# Nanobody mutations at the surface of an HxlR-type protein

The target is an HTH hxlR-type domain-containing protein from Methanobacteriaceae.

Target sequence: MDNLDKKVVECPVNLAVNLINKKWTIQILRDIFFGKTHFNEFKENKSVSNKVLSECLKEMEENRLIKKITSPDKTNTEYQLTSLGKSMNRVLYELAMFTLNNEISDKYYTEETKNDLKQSFKRTLDIK

Starting nanobody, numbered sequentially along the chain: QVQLVESGGGLVQPGGSLRLSCVASGFTLSTRKIISVGWFRQAPGKEREGLSLIFLRTGGVTSYSDSVKGRFTISRDNAKNTVYLQMNSLKPEDTAVYYCVAIRLSSNLLPFYWGQGTQVTVSS

Here is the predicted structure of the unmutated complex.
């Protein structure tokens, strides 16, 4: 139709990618679902500088995926998922299922281990 | 060293109830090194099924599989270092070995510590 052909329509996949396209965003979301809340915890097992990590967290906050919570006495700062950030649980789950349900994972895991991982991710990410 | 010891299994009639206990040692339920504790089961000839987790770092938020939601309740007693599974409205298909699990905080995987298992049999 001619009106639809003239509109610039952003793909919903592109809109989602724009929120998570920074190198560490998905891994930080995963970490928060796994119970990490502090800056230094996000650095664990990542080759990431403090500057890069700080920029990533700032962008995630600006995109409303996370919020920074500081205790009233300012001695403790935690990062928590917003409602929008929590809704990424299915996206993380499907990334894991893509690998676990396809031959990509065969060289890494036995079938028993794959099932355990699927169940662990399903419960940890609160997938119904 | 982390150990999980289950108890409370047994034989019960359909519609009945059981309460499983899991006593943890080698960590406390307030630890930062374990993200969650919970229950899996395995029926003969079937794959293991994850039933429920309680998250130690997020104020005790719980997760349930659809197969047990509304019938099973996970809870904890930090003073006794114990996690419980209250199982109500039991059905023959709930017959399985029930395992307590602890999921360790790790960078790339959710490695488990497993208990030895306790048998639950629901028989009419």
């Amino acid at each position: 139709m001619d009106n639809l052909d003239k509109k610039v329509v952003e793909c919903p996949v592109n809109l989602a990618v724009n929120l998570i396209n920074k190198k560490w965003t998905i891994q930080i979301l995963r970490d928060i679902f796994f119970g990490k809340t502090h800056f230094n915890e996000f650095k664990e097992n990542k080759s990431v500088s403090n500057k890069v990590l700080s920029e990533c967290l700032k962008e995630m906050e600006e995109n409303r995926l996370i919020k920074k919570i500081t205790s009233p006495d300012k001695t403790n700062t935690e990062y928590q998922l917003t409602s929008l950030g929590k809704s990424m649980n299915r996206v993380l789950y499907e990334l894991a299922m893509f690998t676990l349900n396809n031959e990509i994972s065969d060289k890494y895991y036995t079938e028993e281990t794959k099932n355990d991982l699927k169940q662990s991710f399903k419960r940890t990410l609160d997938i119904k | 060293q982390v150990q999980l010891v289950e108890s409370g299994g047994g034989l019960v009639q359909p519609g009945g109830s059981l309460r499983l206990s899991c006593v943890a040692s080698g960590f406390t339920l307030s630890t930062r090194k374990i993200i969650s504790v919970g229950w899996f089961r395995q029926a003969p000839g079937k794959e293991r099924e994850g039933l429920s987790l309680i998250f130690l770092r997020t104020g005790g938020v719980t997760s349930y599989s659809d197969s047990v939601k509304g019938r099973f309740t996970i809870s904890r007693d930090n003073a006794k270092n114990t996690v419980y599974l209250q199982m109500n409205s039991l059905k023959p298909e709930d017959t399985a070995v029930y395992y307590c699990v602890a999921i360790r905080l790790s960078s790339n995987l959710l490695p488990f510590y497993w208990g030895q298992g306790t048998q639950v049999t629901v028989s009419s």

All structures and binding effects here come from computation rather than measurement.

## The CDR2 and CDR3 loops

The first design combines F55Y in CDR2 with L110V in CDR3, and the result is a loss of predicted binding relative to the start. One mutation adds a hydroxyl and the other shortens a hydrophobic side chain, but neither nanobody can be placed reliably on the target, so the cause is unclear.

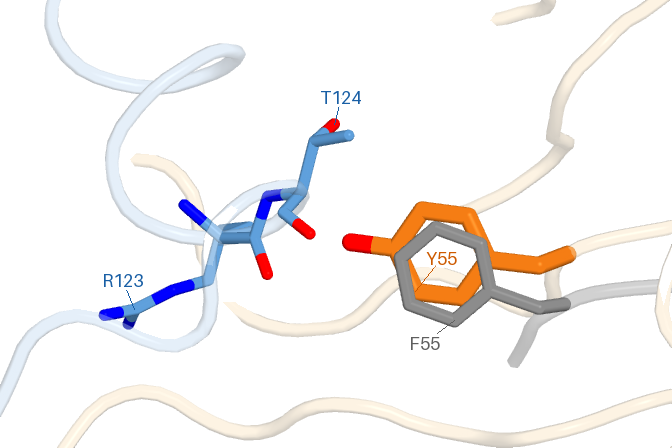
F55Y, with the old side chain in gray, the new one in orange, and target R123 and T124 in blue. Here and below, any dashes link polar atoms that lie close in one sampled model; the text follows the consensus of the predictions, so the two can differ.

Under R57W in CDR2 and S107N in CDR3, modelled binding is worse than at the start. A positive charge gives way to an aromatic group and a small polar residue grows, again with no dependable structure to interpret.

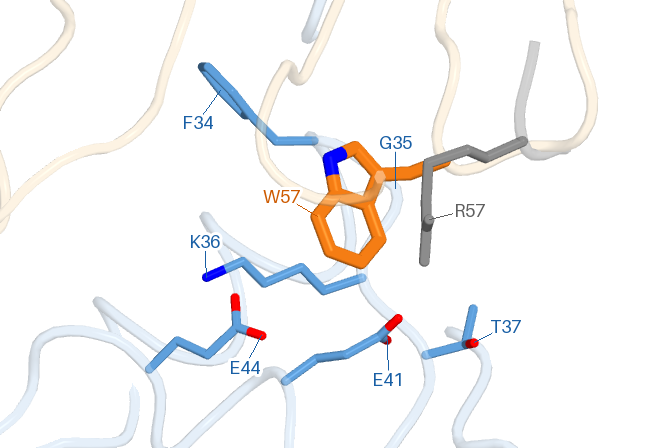
R57W with target F34, G35, K36, T37, E41 and E44.

Following L110T and F112T in CDR3, predicted binding is reduced. Losing hydrophobic surface could be the reason, though the placement remains uncertain. The start is still the working design.

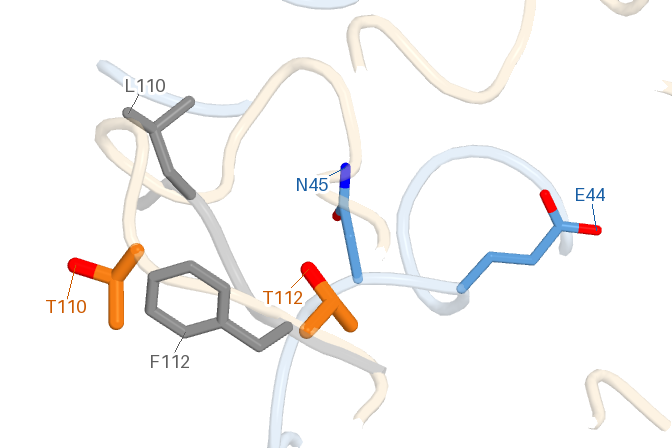
L110T and F112T with target E44 and N45, the old binder superimposed on the new pose.

For S107G alone, the computed result is a large gain in binding, and this becomes the working design. The nanobody now has a well-defined placement, with the G107 backbone hydrogen bonding to target R30. Glycine has no side chain and allows unusual backbone angles, which may let CDR3 fit here.

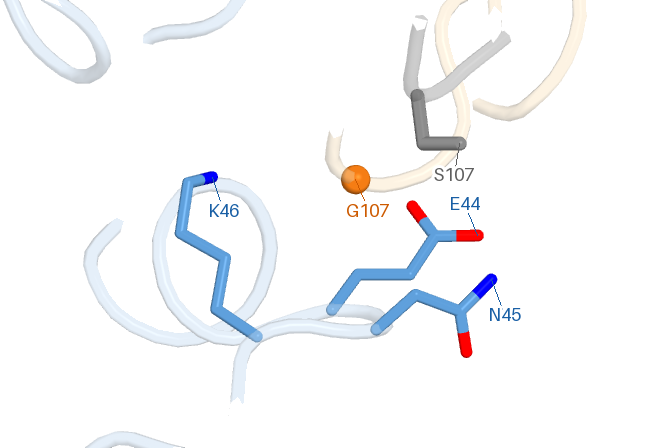
S107G with target E44, N45 and K46.

## Around target F33 and F34

Under R32G in CDR1 and L110I in CDR3, predicted binding is better, and both are carried forward. Binder R32 gives up a hydrogen bond to target T37, packing against H38 and a salt bridge with E41, while I110 lies against target F34 and F121 as leucine does. Among other shifts, binder F55 gains contact with target F34 and G35. A more flexible CDR1 or a better-fitting shape at 110 might help, but their effects cannot be separated.

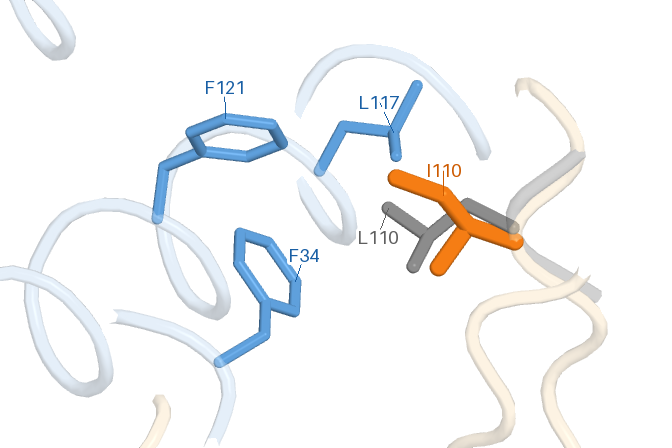
L110I with target F34, L117 and F121.

Following I35V in CDR1 and I103T in CDR3, modelled binding is essentially unaltered, and neither is kept. Valine preserves the packing against target F34 and K36. Binder position 103 only trades a glancing contact with target S120 for one with F34, so little seems at stake.

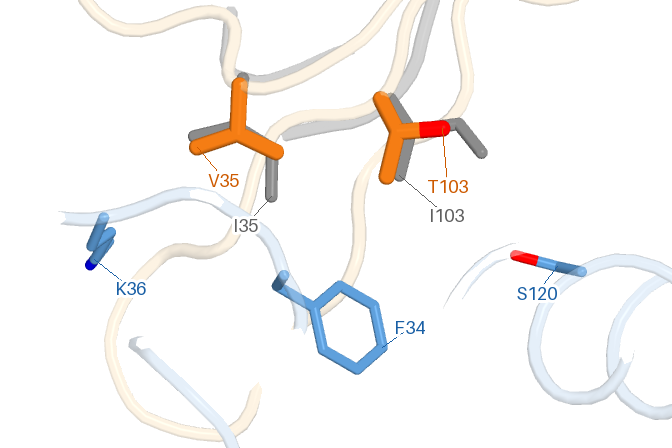
I35V and I103T with target F34, K36 and S120.

For V61R in CDR2, predicted binding is about level with the working design, which stays as it is. Valine has no lasting partner, whereas the longer arginine donates hydrogen bonds to the backbone of target F33 and T124. Packing lost at binder F55, T62 and F112 may offset them.

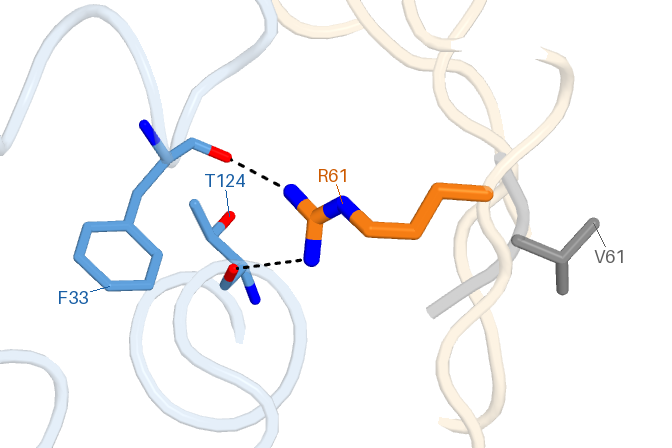
V61R with target F33 and T124.

## The polar residues R30, E44 and N45 of the target

Under K33Y in CDR1 and N108Q in CDR3, computed binding is worse. Glutamine retains asparagine's hydrogen bond to target R30, but the uncharged tyrosine loses lysine's salt bridge with target E44 and finds no replacement. Binder I35 also leaves target K36. These losses may contribute, though neither mutation is tested alone.

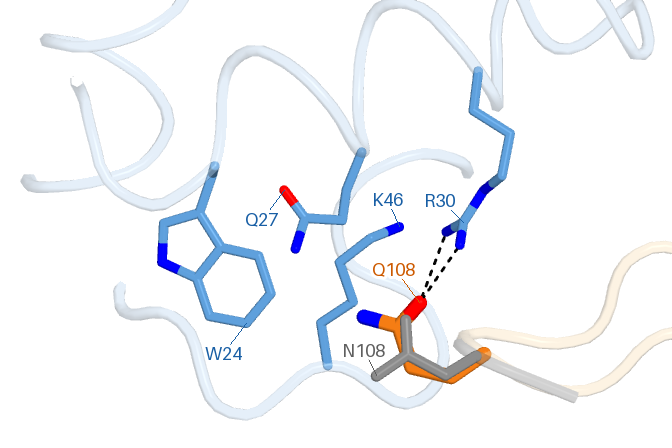
N108Q with target W24, Q27, R30 and K46.

Following I35V and the CDR3 mutation S106G, predicted binding is reduced. This time valine reaches target F34 but not K36, and glycine uses its backbone to replace serine's hydrogen bond to target N45. Since I35V is tolerated alongside I103T, suspicion falls on S106G, without proof.

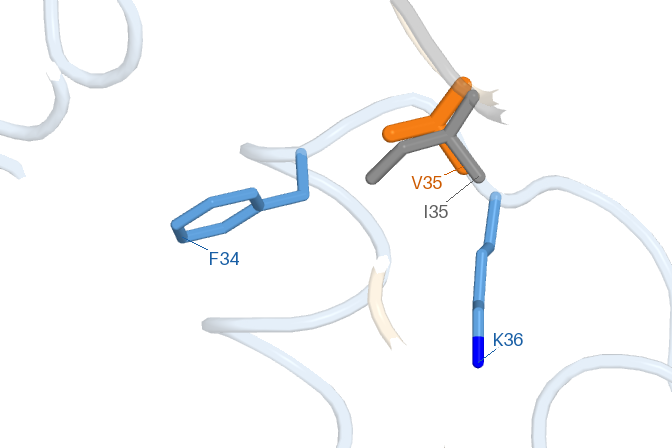
I35V with target F34 and K36.

## Target F34 and the adjoining loop

For F55Q in CDR2, the result is rough parity in modelled binding, and the working design keeps F55. The ring's packing against target F34, G35 and T124 gives way to a hydrogen bond with the target F33 backbone. Apparently a polar contact can stand in for the ring. Salt bridges from binder K33 and R57 also disappear at no clear net cost.

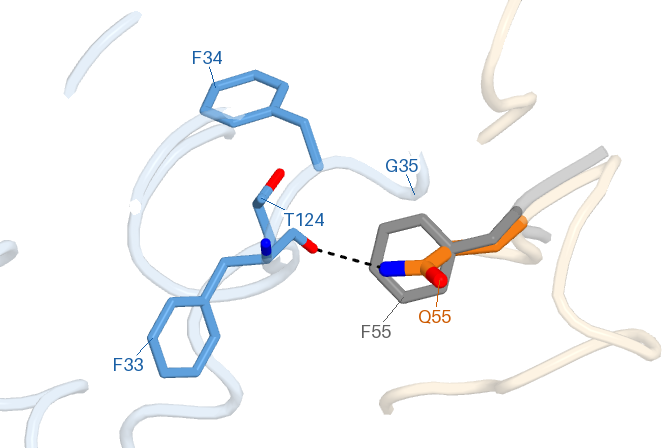
F55Q with target F33, F34, G35 and T124.

Under F55T and the CDR3 mutation R104N, predicted binding is worse. Threonine only grazes target F34 and G35, perhaps too short for either phenylalanine's packing or glutamine's hydrogen bond. Asparagine meanwhile forfeits arginine's salt bridge with target E44, so either mutation could be responsible.

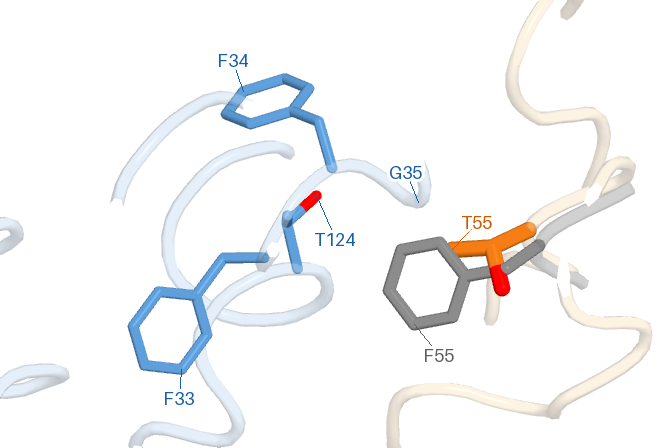
F55T with target F33, F34, G35 and T124.

Following L105A in CDR3, computed binding is sharply reduced. Leucine rests against target D31, F34 and K36, while alanine keeps only the F34 contact and the backbone hydrogen bond to K36. Binder N108 also loses its bond to target R30. This single mutation suggests that leucine's bulk both fills the site and steadies the loop.

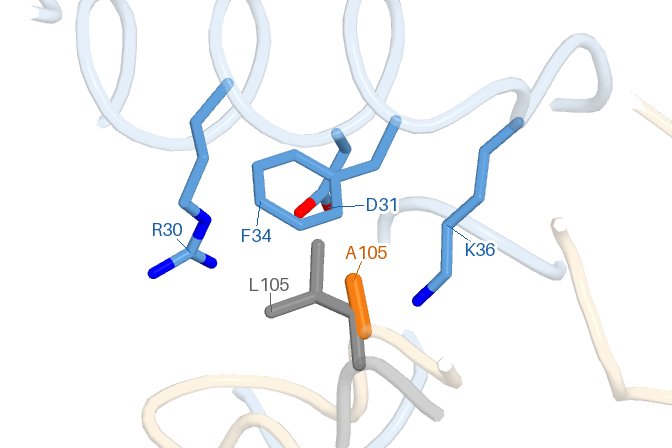
L105A with target R30, D31, F34 and K36.

## Target N45 and the helix from D116 to T124

For T62E in CDR2 with S106N in CDR3, the result is a loss of predicted binding. Asparagine keeps a hydrogen bond to target N45 and adds packing and a backbone bond there. Glutamate loses threonine's contact with target R123 and forms no salt bridge despite the opposite charge. Extra contacts at one position need not improve the whole design.

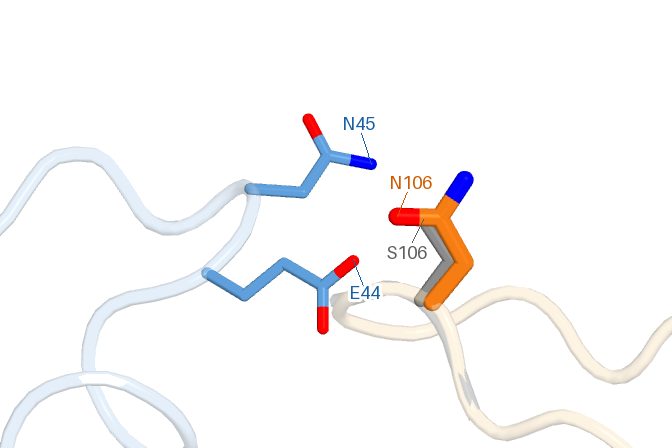
S106N with target E44 and N45.

Under I35N with V61R, modelled binding is better, and both join the working design. Binder R61 again bonds to the backbone of target F33 and T124, while N35 only brushes target F34 and K36, where isoleucine packs. The binder K33 salt bridge is lost too. Because V61R alone is neutral, the gain appears to need I35N, by itself or in combination, but the contacts do not explain why.

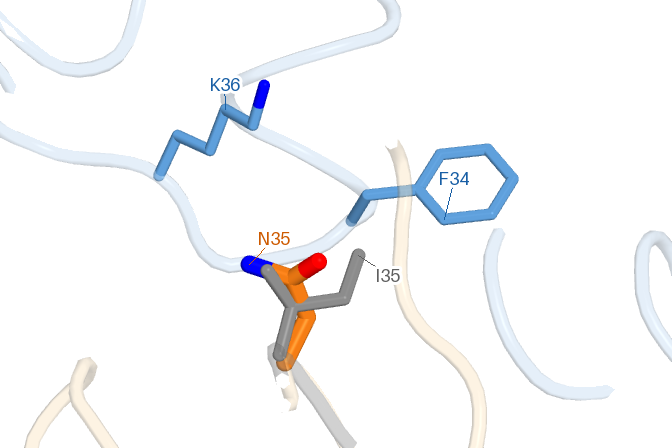
I35N with target F34 and K36.

Following N35P and F112Y, predicted binding is reduced. Proline settles against target F34 and G35, and tyrosine keeps the ring on target L117 and S120 while adding a hydrogen bond to S120. However, binder R104 and S106 lose their links to target E44 and N45. The local gains may come at the price of displacing CDR3.

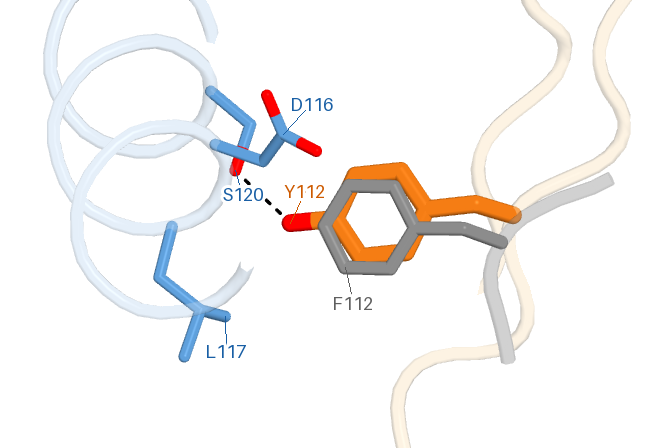
F112Y with target D116, L117 and S120.

## CDR3 against target F121 and R30

For I110S, the computed result is a large loss of binding relative to the working design. Isoleucine lies against the rings of target F34 and F121, whereas the small, polar serine holds no lasting contact. Covering this aromatic patch is probably a major part of the interaction.

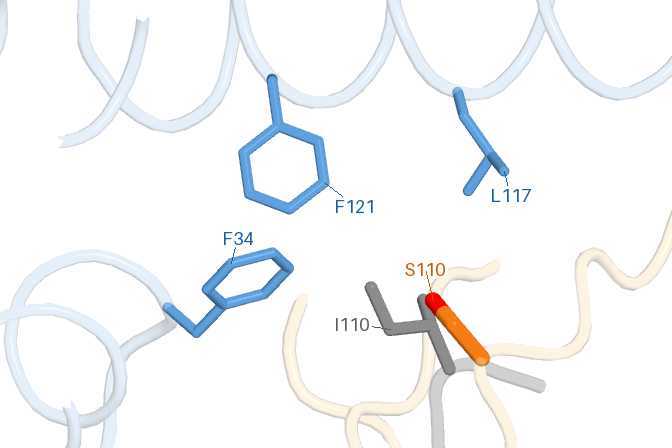
I110S with target F34, L117 and F121.

Under G107R, predicted binding is worse. Arginine leans on target N45, but glycine's backbone bond to target R30 is gone, as are the links from binder R104 and S106 to target E44 and N45. A side chain here seems to disturb the loop, consistent with the poorer serine and asparagine designs.

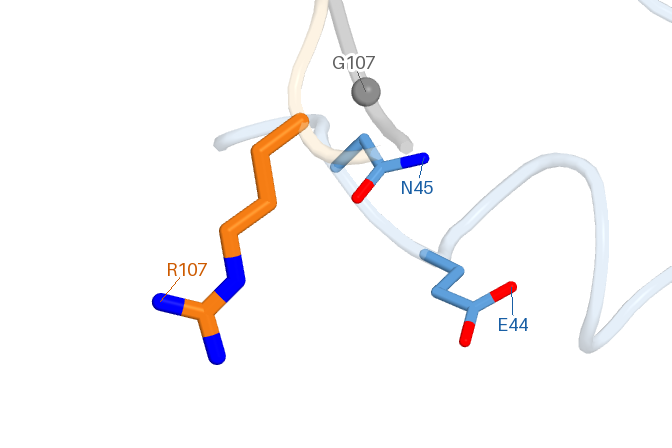
G107R with target E44 and N45.

## The whole interface

The best design carries R32G, I35N, V61R, S107G and L110I. It is predicted to bind far better than the start, with a confidently modelled interface.

Final sequence: QVQLVESGGGLVQPGGSLRLSCVASGFTLSTGKINSVGWFRQAPGKEREGLSLIFLRTGGRTSYSDSVKGRFTISRDNAKNTVYLQMNSLKPEDTAVYYCVAIRLSGNLIPFYWGQGTQVTVSS

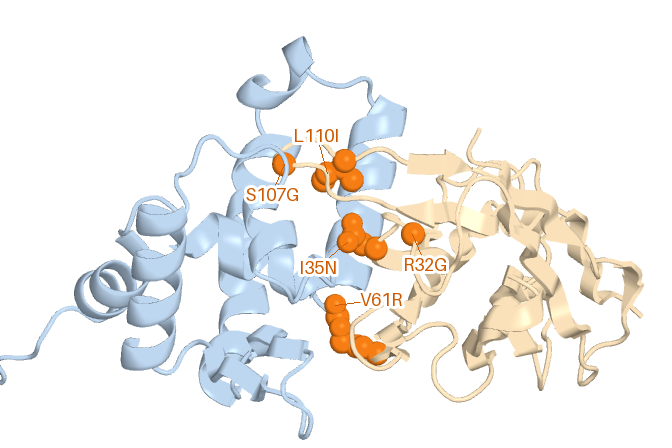
The final complex, with the target in pale blue, the binder in pale orange and side chains that differ from the start as orange spheres.

The predictions most clearly favor three features of CDR3: a bulky hydrophobic residue such as leucine at 105 against target D31, F34 and K36, another such as isoleucine at 110 against target F34 and F121, and glycine at 107 with its backbone bonded to target R30. Around these, the favored design pairs binder R104 with target E44, S106 with target N45, N108 with target R30, and F112 with target L117 and S120, although none is tested alone.

CDR1 and CDR2 appear more forgiving. Binder position 55 accepts phenylalanine or glutamine, G32 is favored together with I110, and N35 together with R61. Framework contacts, including salt bridges from binder R48 to target E112 and D116, extend the interface but are not probed by mutation.

The predictions argue against small side chains at 105 or 110, against replacing glycine at 107, and against adding local contacts at the expense of those CDR3 already makes with target R30, E44 and N45.